The target was NADH-quinone oxidoreductase subunit C from Clostridiales Family XVII. Incertae Sedis.

Target sequence: MSTHDPDIIARLQSRFPEAVTPVEAVDQPTVIVPKDTILEVSQYLKEQEGYHLLLDVCAVDWFPARPRFEVVYHLYHPQKFARLRVKAWVGEEESLPSVVSVWPGANWPEREAYDLFGVTFDGHPNLTRIYLPDDWEGHPLRKDYPTGGNRID

Starting minibinder: SKALHERYIRKSKKLVKDKAKKLSPKQRAKAIERGKEIQAQLELVYEEELPSEIARELYEFYINKLKRRLARFH

Predicted starting complex, target first:
């Protein structure tokens, strides 16, 4: 059974006083950080706070919002049995630093977000499609992804 | 425990095998790679040496993730 660390947000804000924005959530502590700080925050969370596992990375398309994509990192502290959600906004023409160097478990989830939404991750060792062919045009989970006139749903 | 971990590894392999039977050779190879990624994540959980009840929760999380991701192959 997962628990929560009630003080993790305060510790994050102490370490990153200008970058960590708490988000109200009923299920687990949640913060938003700027895209350019995600790698440093991730390194801190793993190395100093013990969030050794990255359970998933996923994207949400908020079209027509700008920045368009909300990338969500689901973390786990195996000794406290605590979950933490970290979010970062990224625009269509922007990228996030890859966190594969922090958690190897980010490799395929980052590729999945790239494949389906077009979010890019700088420093990923092999940012190629998983589900669609490498030469496929477009990203099918985007809200504005075109449907073919002949396509049957 | 090792027995619990091995049970979930076998469950992940069965899910992939059952889905792969229904896929083209190209899609089958992709589904198998996805299964291997999940199996690696199950190994990372095992390496944390968690109490069995907690490990089971995480193993179930990854099995459900695998089911959702396999459903994306047609």
């Amino acid at each position: 059974m997962s628990t929560h660390d009630p003080d993790i947000i305060a510790r994050l804000q102490s370490r990153f006083p200008e970058a960590v924005t708490p988000v109200e959530a009923v299920d687990q502590p949640t913060v938003i950080v700027p895209k350019d700080t995600i790698l440093e925050v991730s390194q801190y969370l793993k190395e100093q706070e013990g969030y050794h596992l990255l359970l998933d990375v996923c994207a949400v398309d908020w079209f027509p919002a700008r920045p368009r994509f909300e990338v969500v990192y689901h973390l786990y502290h195996p000794q406290k049995f605590a979950r933490l959600r970290v979010k970062a906004w990224v625009g269509e023409e922007e990228s996030l630093p890859s966190v594969v160097s922090v958690w190897p478990g980010a490799n395929w989830p980052e590729r999945e977000a790239y494949d389906l939404f077009g979010v890019t991750f700088d420093g990923h060792p092999n940012l190629t499609r998983i589900y669609l062919p490498d030469d496929w045009e477009g990203h099918p989970l985007r809200k504005d992804y075109p449907t073919g006139g002949n396509r049957i749903d | 425990s090792k027995a619990l971990h091995e049970r979930y590894i076998r469950k992940s392999k069965k899910l992939v095998k059952d889905k792969a039977k229904k896929l083209s050779p190209k899609q089958r190879a992709k589904a198998i790679e996805r299964g291997k990624e999940i199996q690696a994540q199950l190994e990372l959980v095992y390496e944390e040496e968690l109490p069995s009840e907690i490990a089971r929760e995480l193993y179930e999380f990854y099995i459900n993730k695998l089911k959702r991701r396999l459903a994306r192959f047609h």

All structures and effects described here were predicted by computer, and none was confirmed by experiment.

The first mutant changed Arg34 to Leu in binder helix 2, where the arginine had formed a salt bridge with target Glu112 and a hydrogen bond with Tyr131. Computed binding went up sharply, and this became the parent sequence. The leucine lay against target Trp108, whose broad ring probably suited a compact, nonpolar neighbor. Binder Arg69 also reached that ring.

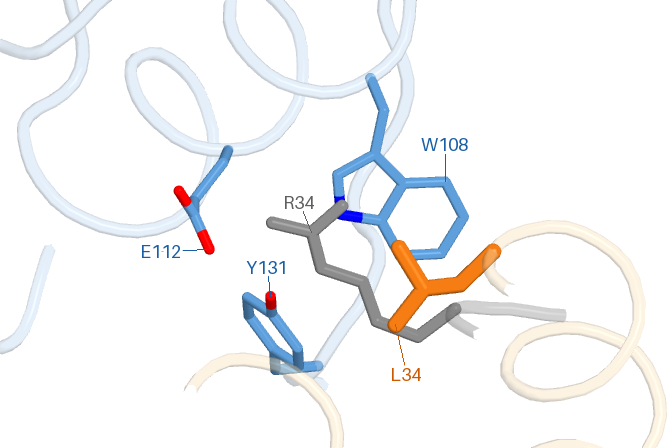
Arg34 to Leu, with the old side chain in gray, the new one in orange, and target Trp108, Glu112 and Tyr131 in blue. Each close-up shows one of several predicted models, with close polar atoms joined by dashes; the text goes by what most predictions agree on, which may be fewer bonds.

Leu34 to Phe, beside target Trp108, was paired with Pro51 to Ile, at a loop residue resting on target Phe81. The pair was predicted to be very damaging. Phe34 still met the tryptophan, but Ile51 made no steady contact. Crowding by the ring or loss of the proline's rigidity could have been responsible.

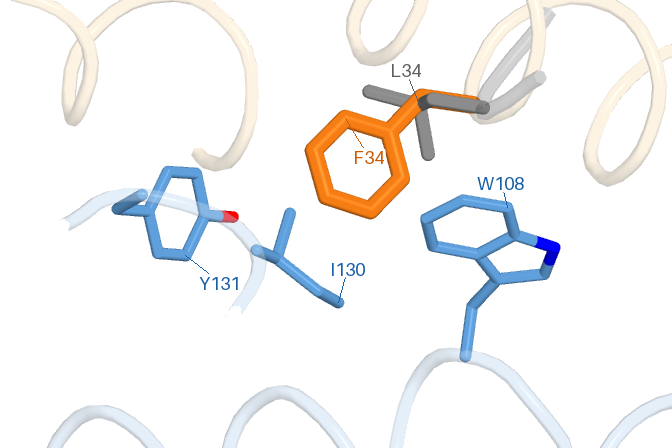
Leu34 to Phe near target Trp108, Ile130 and Tyr131.

The next mutant combined Ile9 to Met, away from the interface, with Leu34 to Arg, Leu44 to Glu and Glu48 to Phe in helix 2. Leu34 had touched target Trp108, Leu44 had grazed target Leu53, and Glu48 had hydrogen-bonded to target His52 and Gln79. It was expected to be a weaker binder. Phe48 met target His52, Leu53 and Pro78, but binder Lys30 lost its hold on target Arg129 and Ile130. Restoring Arg34 was the likeliest cost, given the first result.

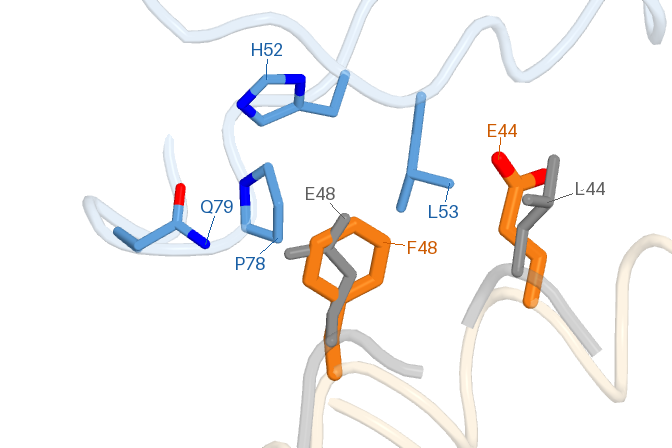
Glu48 to Phe and Leu44 to Glu, with target His52, Leu53, Pro78 and Gln79.

Glu48 to Thr, by target His52, came with Leu58 to Thr, Lys65 to Gln and Arg69 to His in helix 3. Those helix 3 residues had contacted target Tyr76, the Leu55 backbone, and the acidic pair Asp56 and Glu112, respectively. Computed binding went down steeply. His69 hydrogen-bonded to target Glu112 but lacked the arginine's salt bridges, and Thr58 scarcely reached the target. Both losses may have mattered.

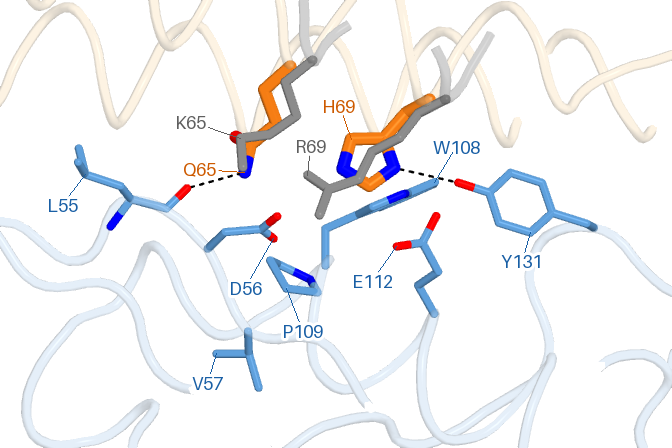
Arg69 to His and Lys65 to Gln, with target Leu55, Asp56, Trp108, Glu112 and Tyr131.

Lys30 to His and Lys65 to Asn replaced lysines that had hydrogen-bonded to the target backbone, the former at Arg129 and Ile130 and the latter at Leu55. Together they were expected to enhance affinity, and both were carried forward. His30 lay against target Ile130, while Asn65 kept the backbone bond. Shorter side chains may have given up less freedom on binding, though neither mutation was tested alone.

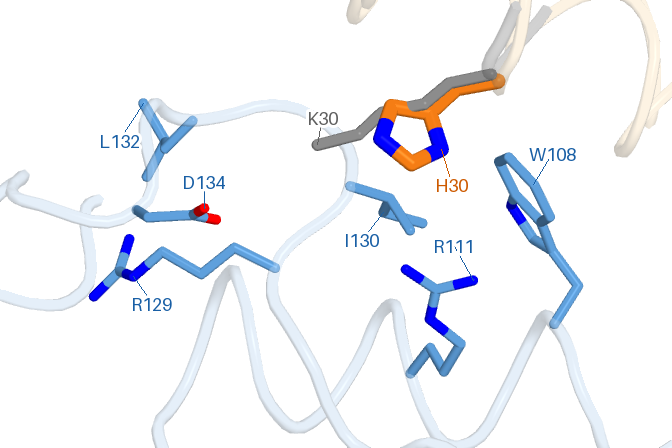
Lys30 to His near target Trp108, Arg111, Arg129 and Ile130.

Arg7 to Lys, outside the interface in helix 1, accompanied Glu48 to His, beside target Pro78 and Gln79. Computed binding hardly moved, and the parent sequence was retained. His48 preserved both contacts and added target His52, apparently an even trade between polar residues.

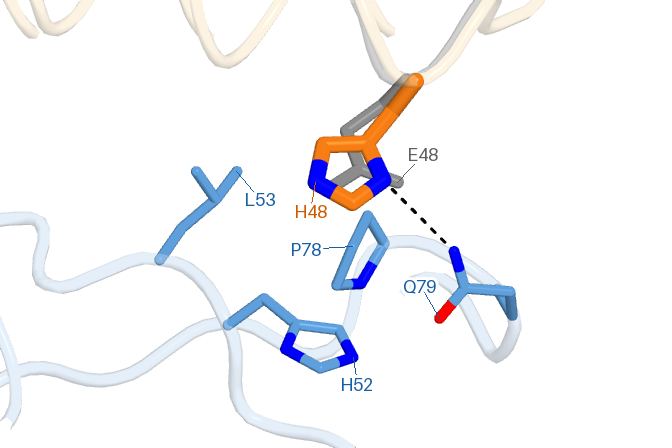
Glu48 to His among target His52, Leu53, Pro78 and Gln79.

Another mutant carried Lys26 to Phe, Leu58 to Asn, Phe61 to Val and Phe73 to Ala. On the target, the old residues had respectively engaged Asp134, Tyr76, Leu55 with Asp56, and Trp108 with Tyr131. The set was expected to reduce affinity. The Lys26 salt bridge vanished and Ala73 only brushed target Tyr131. Reduced nonpolar coverage was a plausible cause.

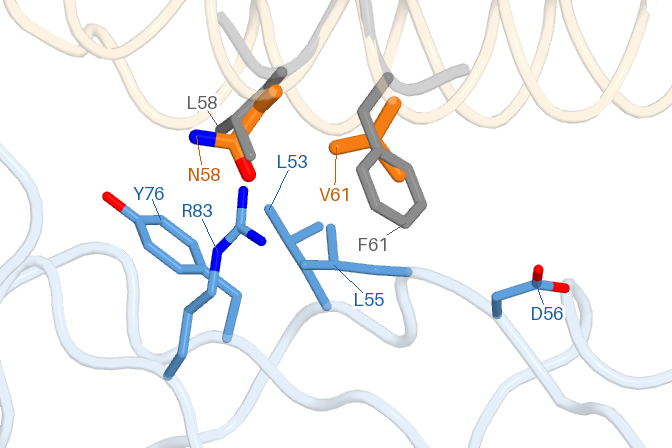
Leu58 to Asn and Phe61 to Val, with target Leu53, Leu55, Asp56 and Tyr76.

Glu37 to Arg altered a helix 2 residue that had skimmed target Pro104 and Asn107, while Phe73 to Pro removed the ring beside target Trp108 and Tyr131. A much weaker binder was predicted. Arg37 reached target Asn107 and Trp108, but Pro73 had almost no contact and may have distorted the end of helix 3.

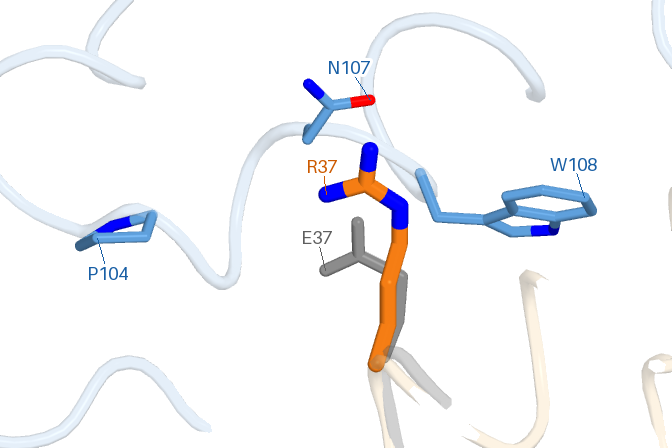
Glu37 to Arg beside target Pro104, Asn107 and Trp108.

Lys26 to Glu, Glu48 to Phe, Ala55 to Met and Phe61 to Ile were tried together. Lys26 had paired with target Asp134, Glu48 had met target Pro78 and Gln79, Ala55 had lacked a steady partner, and Phe61 had covered target Leu55 and Asp56. The combination was predicted to be advantageous and became the parent sequence. Phe48 spread across target His52, Leu53 and Pro78, binder Val45 joined it at Leu53, and Ile61 stayed on target Leu55. Glu26 and Met55 made no steady contact, so better burial around position 48 was a reasonable, unproven explanation.

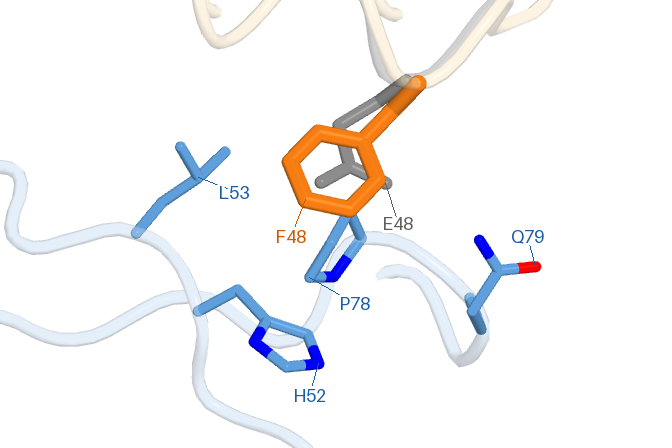
Glu48 to Phe among target His52, Leu53, Pro78 and Gln79.

Phe48 to Tyr added a hydroxyl to the ring covering target His52, Leu53 and Pro78. It was predicted to be tolerated, without a gain, and was not kept. A new hydrogen bond to target His52 perhaps offset the lost Leu53 contact.

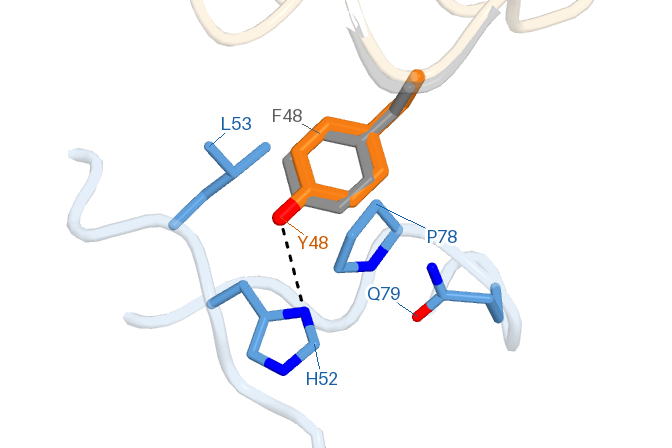
Phe48 to Tyr with target His52, Leu53, Pro78 and Gln79.

Ser12 to Ala, Glu26 to Lys and Met55 to Ala, all at residues without steady contacts, were joined by Arg72 to Phe, where helix 3 had formed a salt bridge with target Glu112. Computed binding stayed level. Lys26 regained target Asp134, and Phe72 settled among target Leu116, Tyr131 and Leu141. These contacts may have compensated for the lost charge pair.

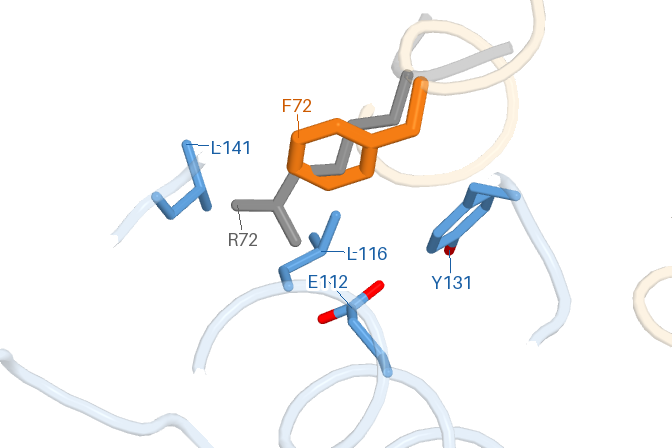
Arg72 to Phe near target Glu112, Leu116, Tyr131 and Leu141.

Leu50 to Ile reshaped a loop residue lying on target Pro78. Affinity was expected to remain similar. Ile50 also reached target Phe81, but binder Phe48 slipped off target Leu53, suggesting a balanced exchange.

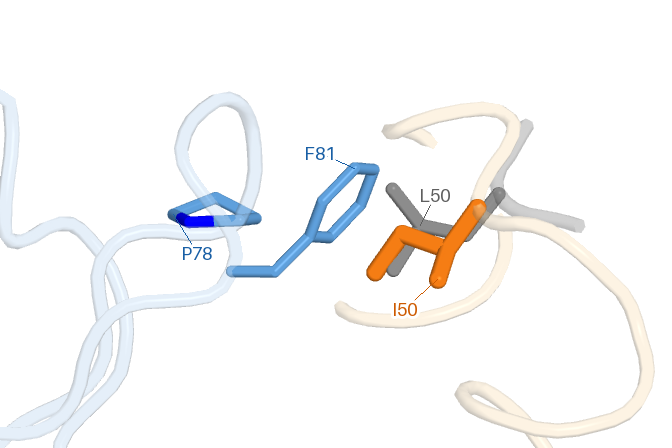
Leu50 to Ile beside target Pro78 and Phe81.

Glu57 to His changed a helix 3 residue in faint contact with target Ser2. The predicted effect was neutral. His57 touched target Met1 and hydrogen-bonded to its backbone, but a probably mobile chain end may have offered little anchorage.

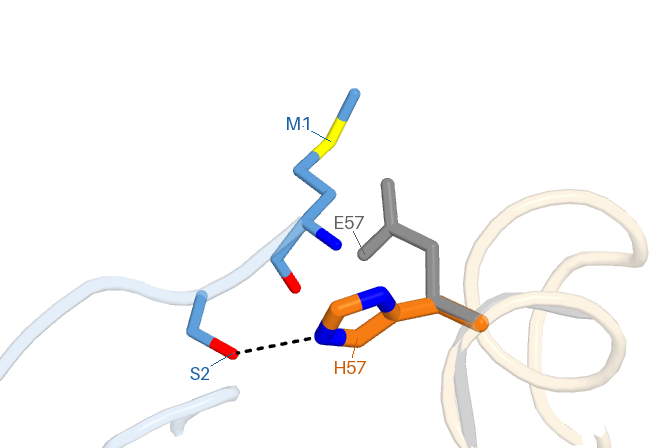
Glu57 to His beside target Met1 and Ser2.

Gln27 to Glu, at the fringe of target Tyr131, was combined with Phe73 to Leu, against target Trp108 and Tyr131. The pair was predicted to be tolerated, with no benefit. Glu27 remained peripheral and Leu73 held on to the tyrosine, so a sizable aliphatic residue seemed sufficient there.

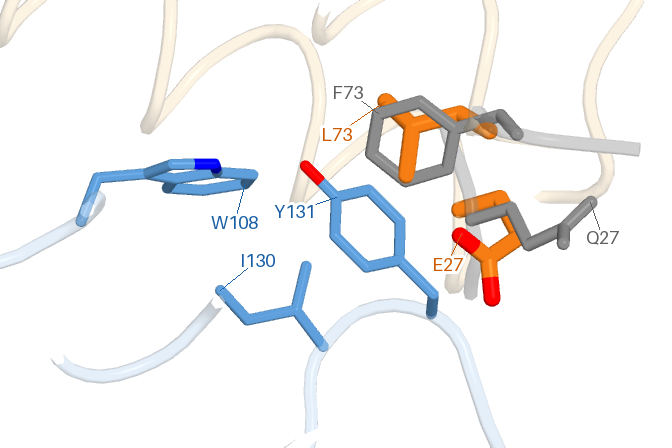
Phe73 to Leu and Gln27 to Glu, with target Trp108, Ile130 and Tyr131.

Phe48 to Ser, Glu57 to Lys, Leu58 to Val and Arg72 to Met affected residues facing target Leu53, Ser2, Tyr76 and Glu112, respectively. Computed binding went down. Ser48 retained only target Pro78, binder Leu44 and Val45 came away from target Leu53, and Met72 could not form a salt bridge. Since losing Arg72 had been tolerated in another mutant, uncovering Leu53 seemed the likelier cause.

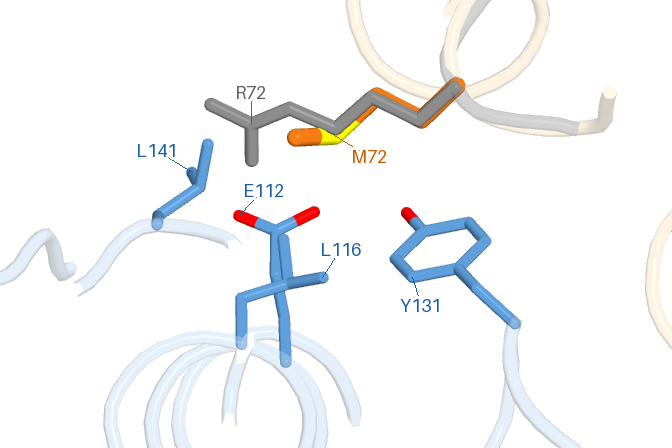
Arg72 to Met near target Glu112, Leu116, Tyr131 and Leu141.

His30 to Lys and Tyr62 to Phe replaced residues hydrogen-bonded to the target backbone at Ile130 and Leu54. This mutant was expected to bind about as well as the parent sequence. Lys30 bonded to the backbone of target Arg129, though close to the positive Arg111. Phe62 still covered target Leu55, suggesting that the ring mattered more than the hydroxyl.

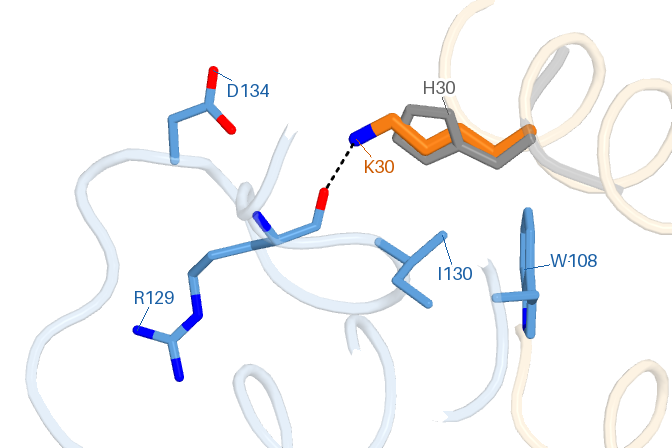
His30 to Lys with target Trp108, Arg129, Ile130 and Asp134.

His30 to Lys, at target Ile130, was also paired with Phe48 to Met, at target His52, Leu53 and Pro78. Little change in affinity was predicted. Lys30 again bonded to the target backbone, and Met48 kept the leucine and proline contacts, apparently enough without a ring. The tolerance of Lys30 hinted that Asn65 had contributed to the earlier gain.

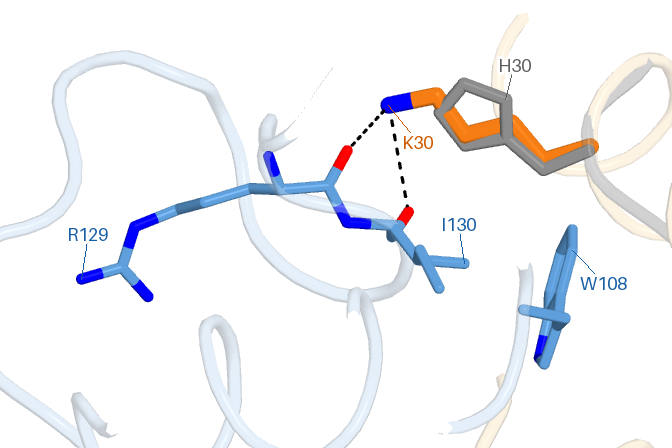
His30 to Lys beside target Trp108, Arg129 and Ile130.

Leu34 to Phe, Phe48 to Ala, Arg69 to Pro and Phe73 to Tyr followed. Leu34 and Phe73 had flanked target Trp108, Phe48 had covered target Leu53, and Arg69 had bridged target Asp56 and Glu112. The mutations were expected to reduce affinity greatly. Pro69 lost the salt bridges and probably disrupted helix 3, while Ala48 reached only target Pro78. A new bond from Tyr73 to the target backbone evidently could not compensate.

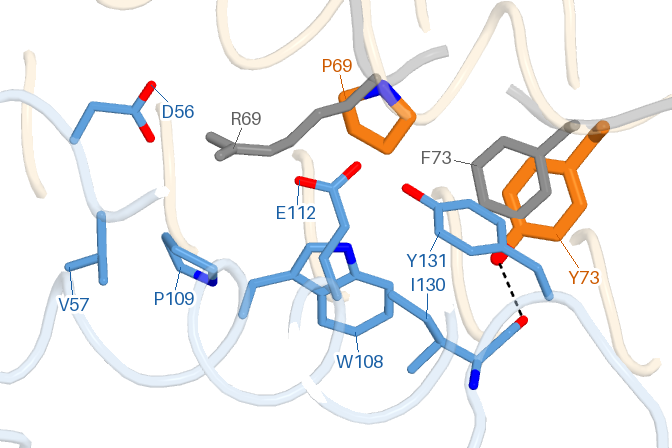
Arg69 to Pro and Phe73 to Tyr, with target Asp56, Trp108, Glu112, Ile130 and Tyr131.

His30 to Asp and Pro51 to Met changed the residues resting on target Ile130 and Phe81. Computed binding fell drastically. The binder could not be placed reliably on the target, so contacts offered no explanation.

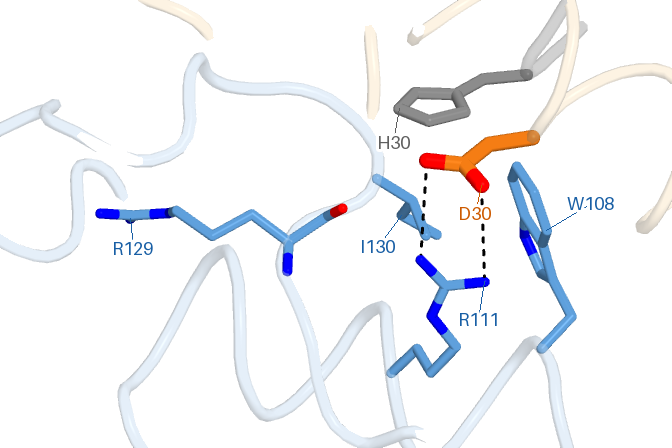
His30 to Asp near target Trp108, Arg111, Arg129 and Ile130.

The best design overall carried Lys26 to Glu, Lys30 to His, Arg34 to Leu, Glu48 to Phe, Ala55 to Met, Phe61 to Ile and Lys65 to Asn. Its interface was modelled confidently, and it was expected to be a far stronger binder than the start.

Final sequence: SKALHERYIRKSKKLVKDKAKKLSPEQRAHAIELGKEIQAQLELVYEFELPSEIMRELYEIYINNLKRRLARFH

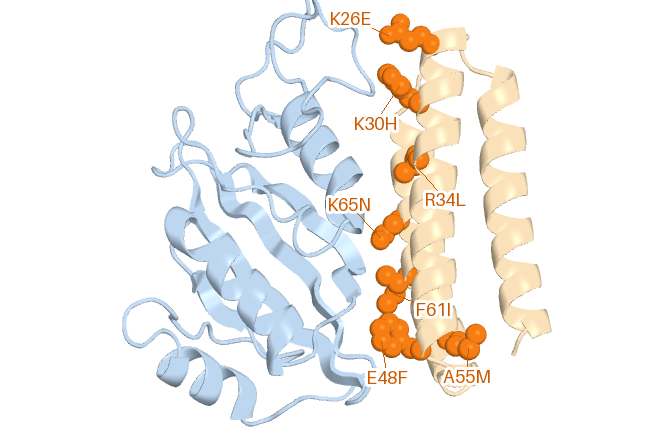
The final complex, with the target pale blue, the binder pale orange and the mutated side chains as orange spheres.

The predictions favored a binder that covered the target's nonpolar patches. The clearest preference was for Leu over Arg at binder position 34, against target Trp108. Position 48 suited a large, mostly nonpolar residue (Phe, Tyr or Met) near target Leu53 and Pro78, and position 73 suited Phe or Leu against target Tyr131. Between these sites, binder Leu58, Ile61 and an aromatic residue at 62 covered target Tyr76 and Leu55. The favored polar contacts were Arg69 with target Asp56 and Glu112, and Asn65 and either His30 or Lys30 with the target backbone.

The predictions disfavored small residues at binder positions 48, 58 and 73, Phe at 34, Asp at 30, and replacement of Pro51 or Arg69. Each of these appeared only alongside other mutations, so their individual costs remained uncertain.